User: The target is a Fido domain-containing protein from Lactobacillaceae: MIYLTREEYISINQLVLRKANSSVIGVQYPQGLDIVVEQPGQVLFGRVLYPNIWIKAAFIIQKITKKHIFQDGNKRTALLAGLTFLKVDGYRLSFTSDEGESLILSVPDSPDNEEIMLTLAEWLKKHCVNFKD

The starting nanobody is: DVQLVESGGGLVQPGGSLRLSCAASGFTVSITNMGWFRQAPGKEREFIGAILKLDGSTFYAVSVKGRFTISRDNSKNTLYLQMNSLRPEDTAVYYCAAEIYDRALGRPIIYWGQGTLVTVSS

Co-folded model of the target and the binder:
Amino acid sequence: MIYLTREEYISINQLVLRKANSSVIGVQYPQGLDIVVEQPGQVLFGRVLYPNIWIKAAFIIQKITKKHIFQDGNKRTALLAGLTFLKVDGYRLSFTSDEGESLILSVPDSPDNEEIMLTLAEWLKKHCVNFKD
Amino acid sequence: DVQLVESGGGLVQPGGSLRLSCAASGFTVSITNMGWFRQAPGKEREFIGAILKLDGSTFYAVSVKGRFTISRDNSKNTLYLQMNSLRPEDTAVYYCAAEIYDRALGRPIIYWGQGTLVTVSS
Repeated sequence: MIYLTREEYISINQLVLRKANSSVIGVQYPQGLDIVVEQPGQVLFGRVLYPNIWIKAAFIIQKITKKHIFQDGNKRTALLAGLTFLKVDGYRLSFTSDEGESLILSVPDSPDNEEIMLTLAEWLKKHCVNFKD
Repeated sequence: DVQLVESGGGLVQPGGSLRLSCAASGFTVSITNMGWFRQAPGKEREFIGAILKLDGSTFYAVSVKGRFTISRDNSKNTLYLQMNSLRPEDTAVYYCAAEIYDRALGRPIIYWGQGTLVTVSS
């Protein structure tokens, strides 16, 4: 399992902001970024907390969005970070522009809880083509 | 010296509620991965749930999700397990656990309490 580093999350946010012509750069919630970096790989009493890649990716997307990790671009950063995490681990998603937009808009409005995270994980899995180029 | 002391076990009717406490000493609960386990007669110790030191998130085994709640009181250095809607199959000795990194071994070590008996019976 290959996890994104703190620096990689920051770089993804900078890329998102550059493409949006935003200069509002920075990490707003540094402790929240530490959680995003460390918690997907957490093992607790010999148990993997986020037991599959889909749940790990869903955690990343949900927490960047709901915890407002960055000063700007959290929604797009969350999506790109989740997709990048899946891609570096050999998984690629296939979905329409409308589906991608619905995902980005729905996570901010949903509760920050496990039930929504598991639903998001199933969505990601359903849209995986499991190829890697 | 790490020590965990469970209390609050007893006899309760099906559908009832019970709250277990785990008083900790020798370490700080609020910055430690803490958990609850149980062991029914003739069975192996079963994971119930845990609270994560990093952000206080809680995780539960499927068999107890929605009925049991883990919490902590940092001022009392105490971990709690609130058990609701109890069933006869919840009958077990309940153990508090702490996962503490051991620098000499280079890995986490699990410390256990002595256990407290919960009996769910009509």

How does it sit on the target?

Advisor: All structures and outcomes here are model predictions, untested by experiment. Numbering is sequential along each chain, not by an antibody scheme.

The binder gathers around a target loop. Its Phe37, Ala50, Ala97, Glu99 and Ile110 surround target Phe45, while its Asn33 touches target Leu44. In CDR2, Leu54 and Asp55 rest against Ile35 on a target helix, and the binder's Lys65 forms a salt bridge with target Glu114.

User: What does L52V/S57R do to the binder?

Advisor: Predicted affinity increases, making this the current lead. Ser57 only grazes the target, whereas Arg57 forms a salt bridge with target Asp112, hydrogen-bonds to Gln62 and touches Asn113, despite the positive Lys63 nearby. The smaller Val52 keeps target Leu49 but gives up Gln39, Gln42 and Leu44. Binder Asp55 also pairs with target Lys63, and binder Lys53 gains a backbone hydrogen bond to target Gln39. The new polar contacts plausibly help, though neither substitution is tested alone.

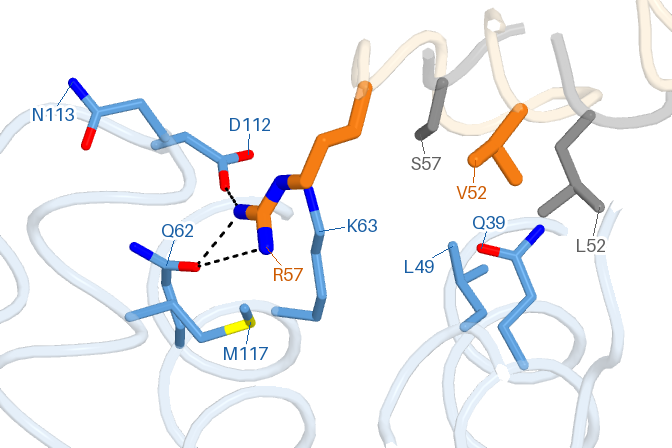
L52V/S57R, with old side chains gray, new ones orange and target residues, including Leu49, Gln62 and Asp112, blue. Only one of the repeated predictions is pictured each time, with dashes for its possible hydrogen bonds; a bond that most other predictions lack is treated as absent in the text.

User: What about N33S/R57T?

Advisor: It is predicted to bind worse. Ser33 touches target Leu44 as asparagine does, but Thr57 seems too short to replace arginine's bonds to target Gln62 and Asp112.

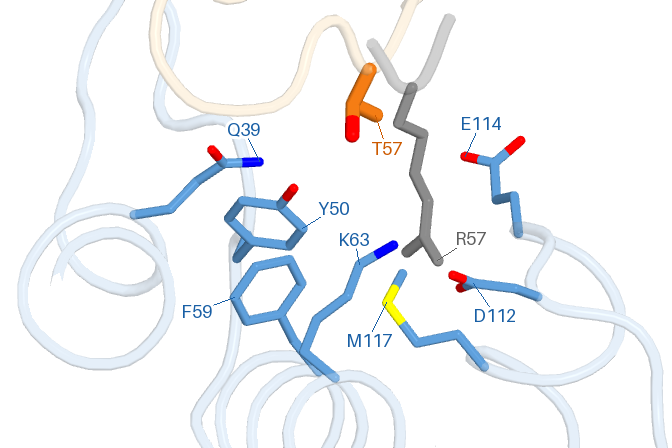
R57T near target Gln39, Tyr50 and Asp112.

User: And R57H/I110Y?

Advisor: By the model, this is far less likely to bind. The step alters the binder's partners for target Asp112 and Phe45, but the variant cannot be placed reliably, so no new contacts explain the result.

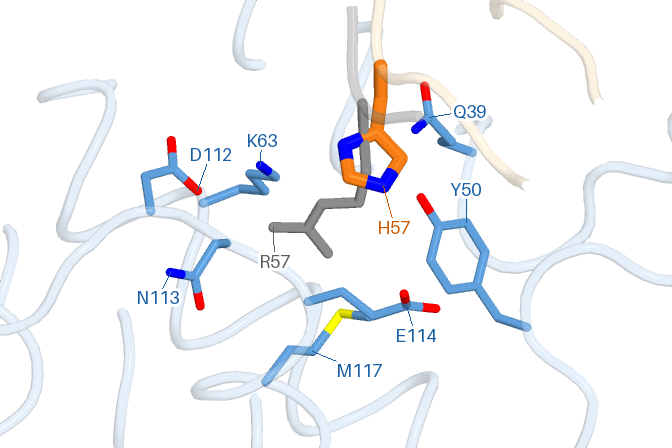
R57H near target Lys63, Asp112 and Asn113.

User: How does V52A/A97G fare?

Advisor: Predicted affinity decreases sharply. Ala52 hardly reaches target Leu49, and Gly97 loses alanine's packing against target Phe45. Trimming both side chains probably leaves these hydrophobic residues poorly covered.

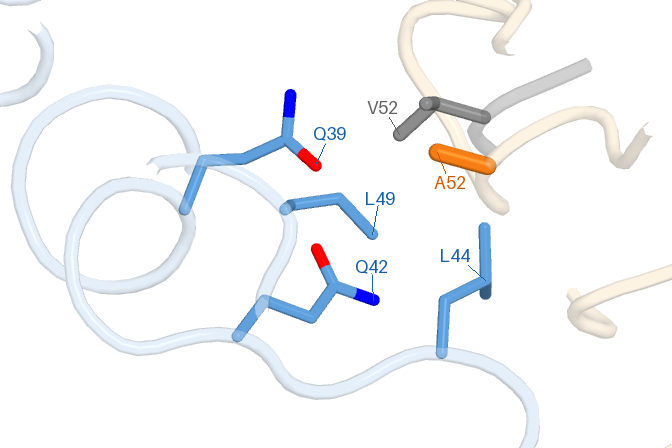
V52A near target Gln39, Leu44 and Leu49.

User: What happens with V52H/R57E?

Advisor: It is predicted to impair binding greatly. His52 meets target Gln39 instead of Leu49. Glu57 pairs with target Lys63, but binder Asp55 loses its own bridge to that lysine, and arginine's bonds are gone. The new charge pair appears a poor trade.

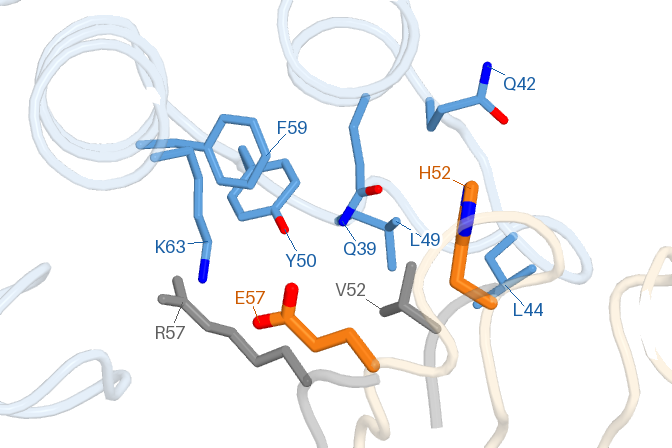
V52H/R57E near target Gln39, Leu49 and Lys63.

User: And V52L/E99Q?

Advisor: This is predicted to bind worse. Leu52 regains target Leu44, and Gln99 hydrogen-bonds to the target backbone at Val43 as well as Phe45. Binder Lys53 trades its bond to target Gln39 for a salt bridge with Glu38, while binder Arg57 leaves target Asn113. These mixed changes don't clearly explain the decline.

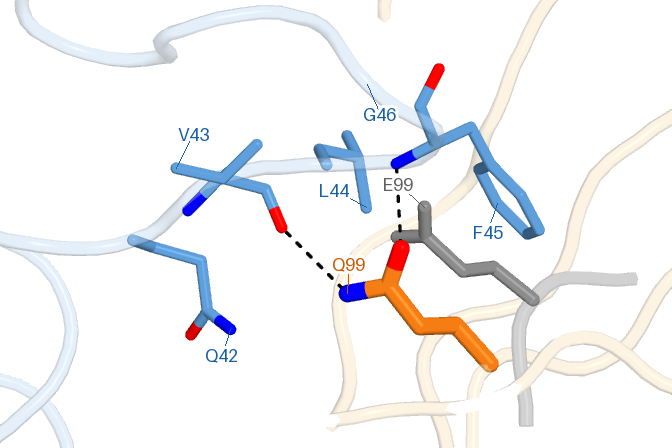
E99Q beside target Val43, Leu44 and Phe45.

User: What about N33Y/E99Q?

Advisor: The pair is predicted to improve binding, and joins L52V/S57R in the current lead. Where Asn33 touches only target Leu44, Tyr33 also lies against Glu38, Gln39 and Gln42, hydrogen-bonding to the first two. Gln99 again adds the bond to target Val43, since its amide can donate hydrogen bonds that glutamate cannot. Binder Lys53 again switches to target Glu38. E99Q also appears in the previous step, which points toward tyrosine as the source of the gain without isolating it.

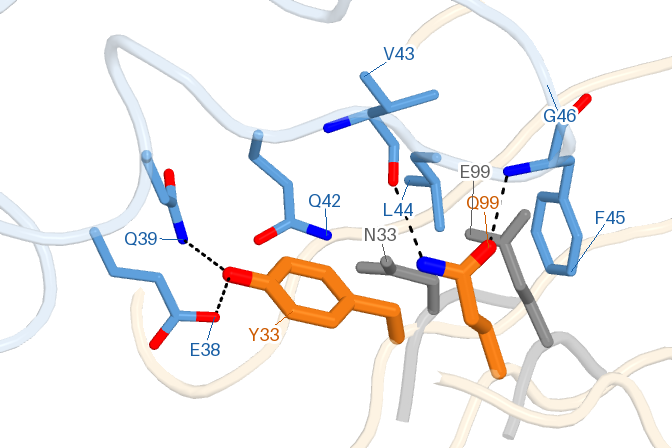
N33Y/E99Q near target Glu38, Gln39, Val43 and Phe45.

User: How does G35A/R57Y compare?

Advisor: Predicted affinity decreases steeply. Ala35 gains packing on target Phe45, but binder Ala50 loses target Leu44 and Phe45, possibly through crowding. Tyr57 hydrogen-bonds to target Glu114 in place of arginine's links to Gln62 and Asp112.

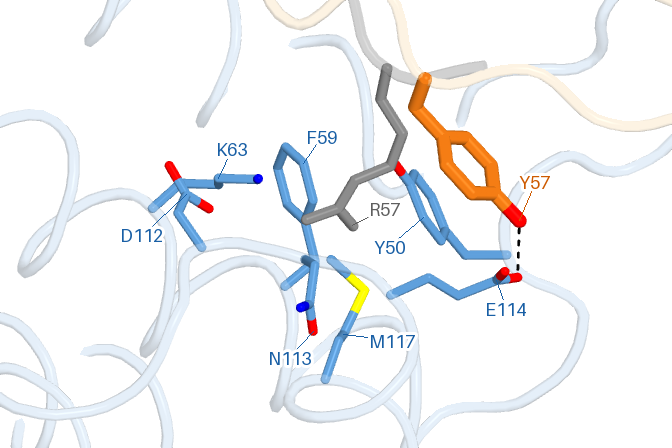
R57Y near target Asp112 and Glu114.

User: And R57V/A97Y?

Advisor: The model makes binding much less likely, and offers no dependable arrangement to inspect. Valine cannot form arginine's salt bridge, and tyrosine may be too bulky for alanine's place beside target Phe45.

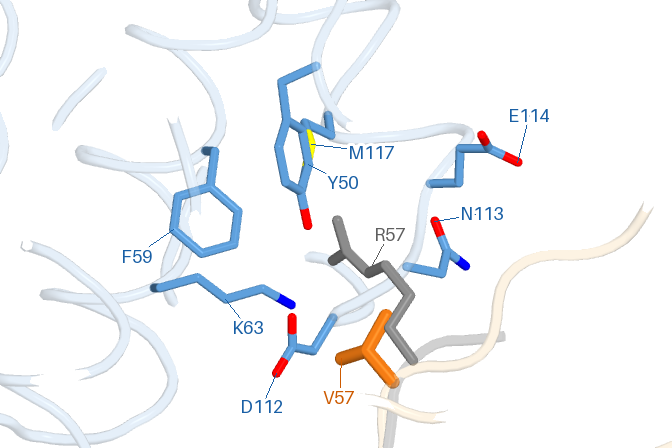
R57V near target Lys63 and Asp112.

User: What does M34L/V52L do?

Advisor: It is predicted to bind far worse. In the current lead, Met34 only brushes target Phe45 and Val52 rests on target Leu49. The variant's placement is uncertain, leaving the cost of these conservative substitutions unexplained.

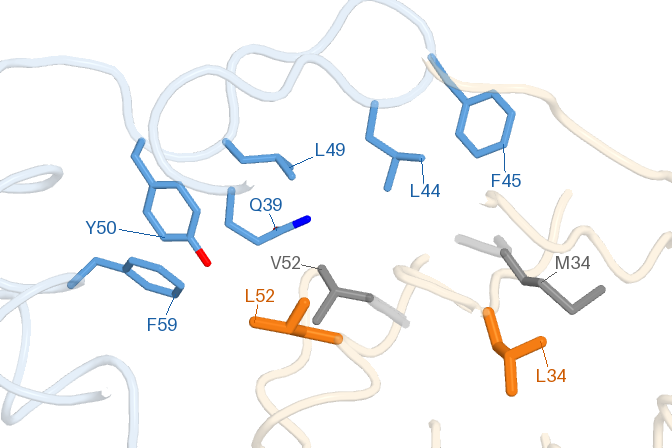
M34L/V52L near target Leu44, Phe45 and Leu49.

User: And L54E/A97W?

Advisor: Predicted affinity decreases greatly, again without a trustworthy structure. Glu54 puts a charge where leucine lies against target Gln31 and Ile35, and Trp97 may crowd target Phe45. Either could be responsible.

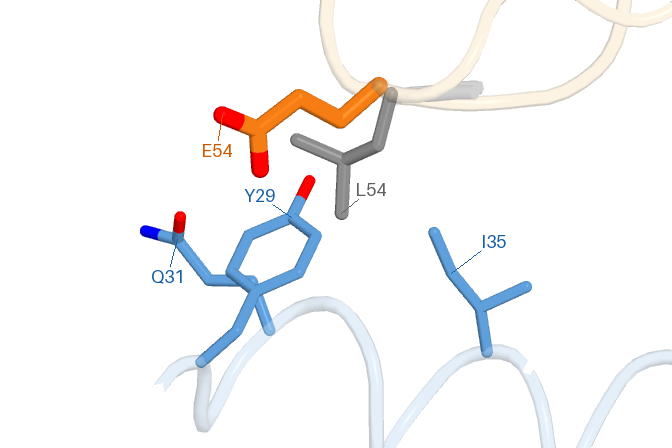
L54E near target Tyr29, Gln31 and Ile35.

User: What about R57S/Q99E?

Advisor: Restoring these starting residues is predicted to impair binding severely. Ser57 loses the contacts with target Gln62, Asp112 and Asn113. Glu99 keeps its bond to the backbone of target Phe45 but not Val43. Binder Tyr33 apparently cannot make up for both losses.

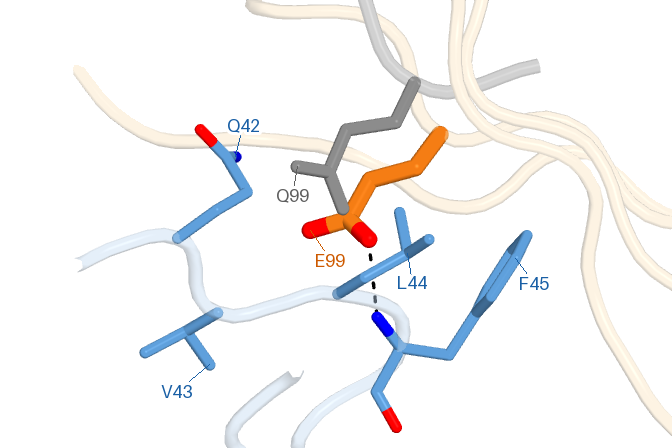
Q99E beside target Val43, Leu44 and Phe45.

User: How does D55I/R57Y fare?

Advisor: It is much less likely to bind, by the model. Ile55 nestles against the target's Ile35 and Phe59, and Tyr57 against its Lys63, Asn113, Glu114 and Met117. However, the salt bridges to target Lys63, Lys67 and Asp112 disappear, suggesting that added packing cannot replace charge pairing here.

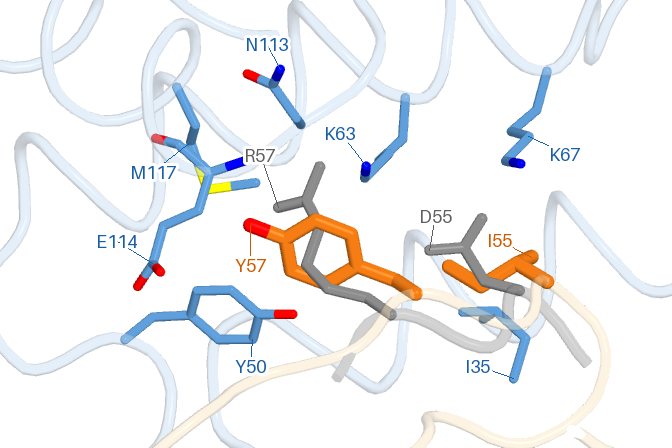
D55I/R57Y near target Ile35, Lys63, Lys67 and Glu114.

User: And Y33F/M34L?

Advisor: This is predicted to bind much worse. Phe33 still packs against the target but, lacking a hydroxyl, loses the hydrogen bonds to its Glu38 and Gln39. Binder Lys53 and Arg57 also lose their bonds to target Glu38 and Gln62, respectively. The hydroxyl may matter, but Leu34, though scarcely in contact, is present in both this variant and M34L/V52L.

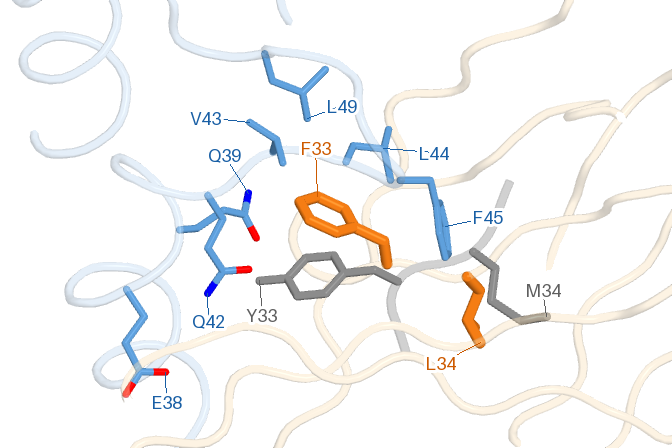
Y33F/M34L near target Glu38, Gln39 and Phe45.

User: What happens with R57Q/A97L?

Advisor: Predicted affinity decreases. The neutral Gln57 hydrogen-bonds to target Tyr50 instead of pairing with Asp112. Leu97 touches target Phe45 as alanine does, so some extra bulk seems to fit, though binder Val52 loses target Leu49.

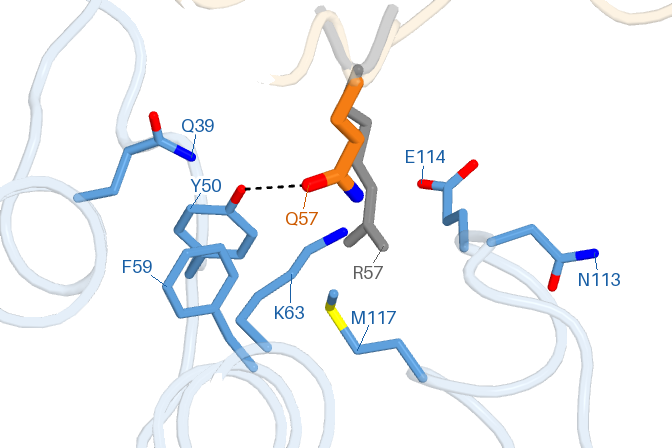
R57Q near target Tyr50 and Lys63.

User: What about G35D/Q99A?

Advisor: Binding becomes far less likely in the model, which finds no convincing placement. Ala99 cannot make glutamine's side-chain bonds to the target backbone, and Asp35 may bury a charge beside target Phe45.

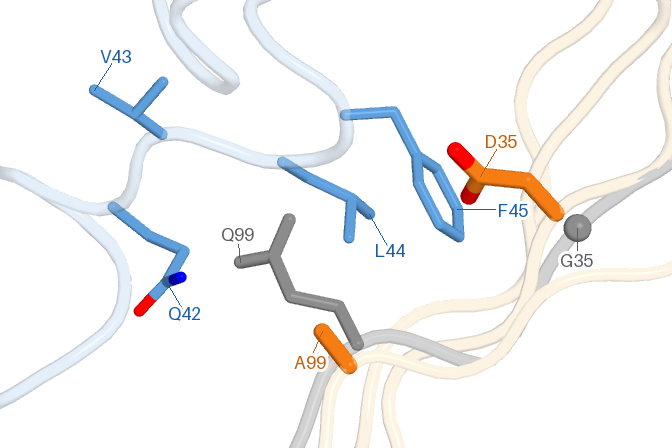
G35D/Q99A laid onto the earlier design's pose, near target Val43 and Phe45.

User: And Y33D/R57S?

Advisor: Predicted affinity decreases markedly. Of tyrosine's contacts, Asp33 keeps only target Leu44, and its charge may be unwelcome near target Glu38. Ser57 falls short of target Gln62 and Asp112, so both polar patches lose bonds.

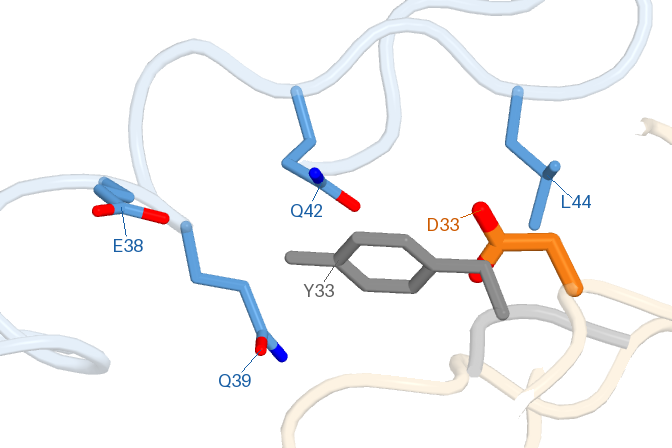
Y33D near target Glu38, Gln39 and Leu44.

User: What does D55L/R57K do?

Advisor: It is predicted to bind far worse. Leu55 exchanges salt bridges with target Lys63 and Lys67 for packing on the target's Ile35 and Phe59. Lys57 stays positive but pairs with target Glu114 rather than Asp112. Arginine's branched, bond-rich tip may matter beyond its charge, though losing Asp55 could also explain the drop.

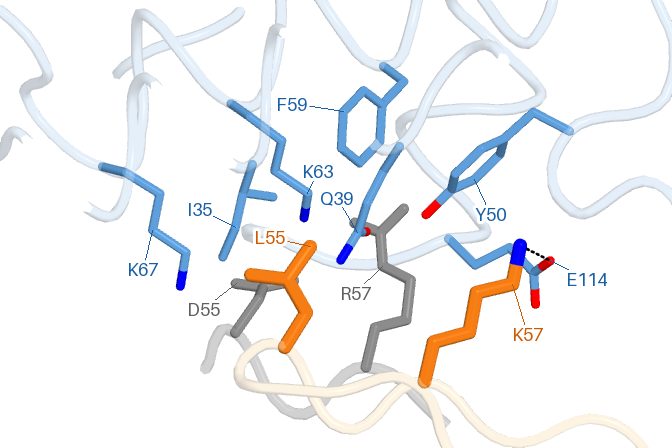
D55L/R57K near target Ile35, Lys63, Lys67 and Glu114.

User: Which design comes out best?

Advisor: The one carrying N33Y/L52V/S57R/E99Q, which has a confidently modelled interface and is predicted to bind far better than the start: DVQLVESGGGLVQPGGSLRLSCAASGFTVSITYMGWFRQAPGKEREFIGAIVKLDGRTFYAVSVKGRFTISRDNSKNTLYLQMNSLRPEDTAVYYCAAQIYDRALGRPIIYWGQGTLVTVSS

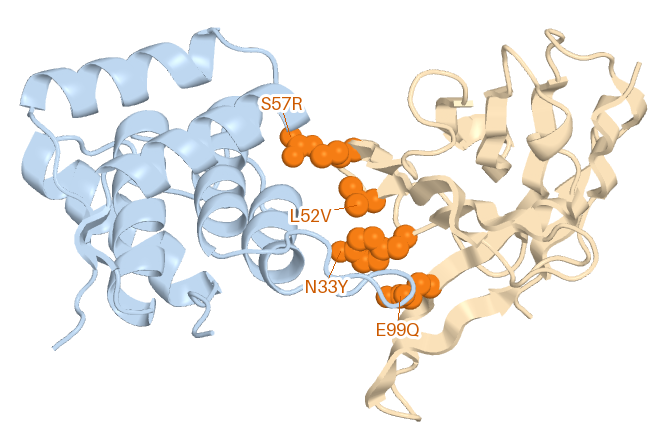
The whole complex, with the target pale blue, the binder pale orange and the N33Y/L52V/S57R/E99Q side chains as orange spheres.

User: What does this target want from a binder?

Advisor: Substitutions come in pairs here, so individual roles are inferred. Around the target's Leu44, Phe45 and Leu49, the predictions favor snug hydrophobic cover from binder Phe37, Ala50, Val52, Ala97 and Ile110, with Gly35 leaving room and Gln99 bonding to the loop backbone.

At target Glu38 and Gln39, they favor a ring that also hydrogen-bonds, as binder Tyr33 provides. The charged surface is best met by opposite charges: binder Lys53 for target Glu38, Asp55 for target Lys63 and Lys67, Lys65 for target Glu114, and Arg57 for target Asp112.

They disfavor trading those salt bridges for hydrophobic packing, shrinking binder positions 52 and 97 together, and probably placing a large aromatic at 97 or a charge at 35. Every step that replaces binder Arg57 or Tyr33 lowers predicted affinity.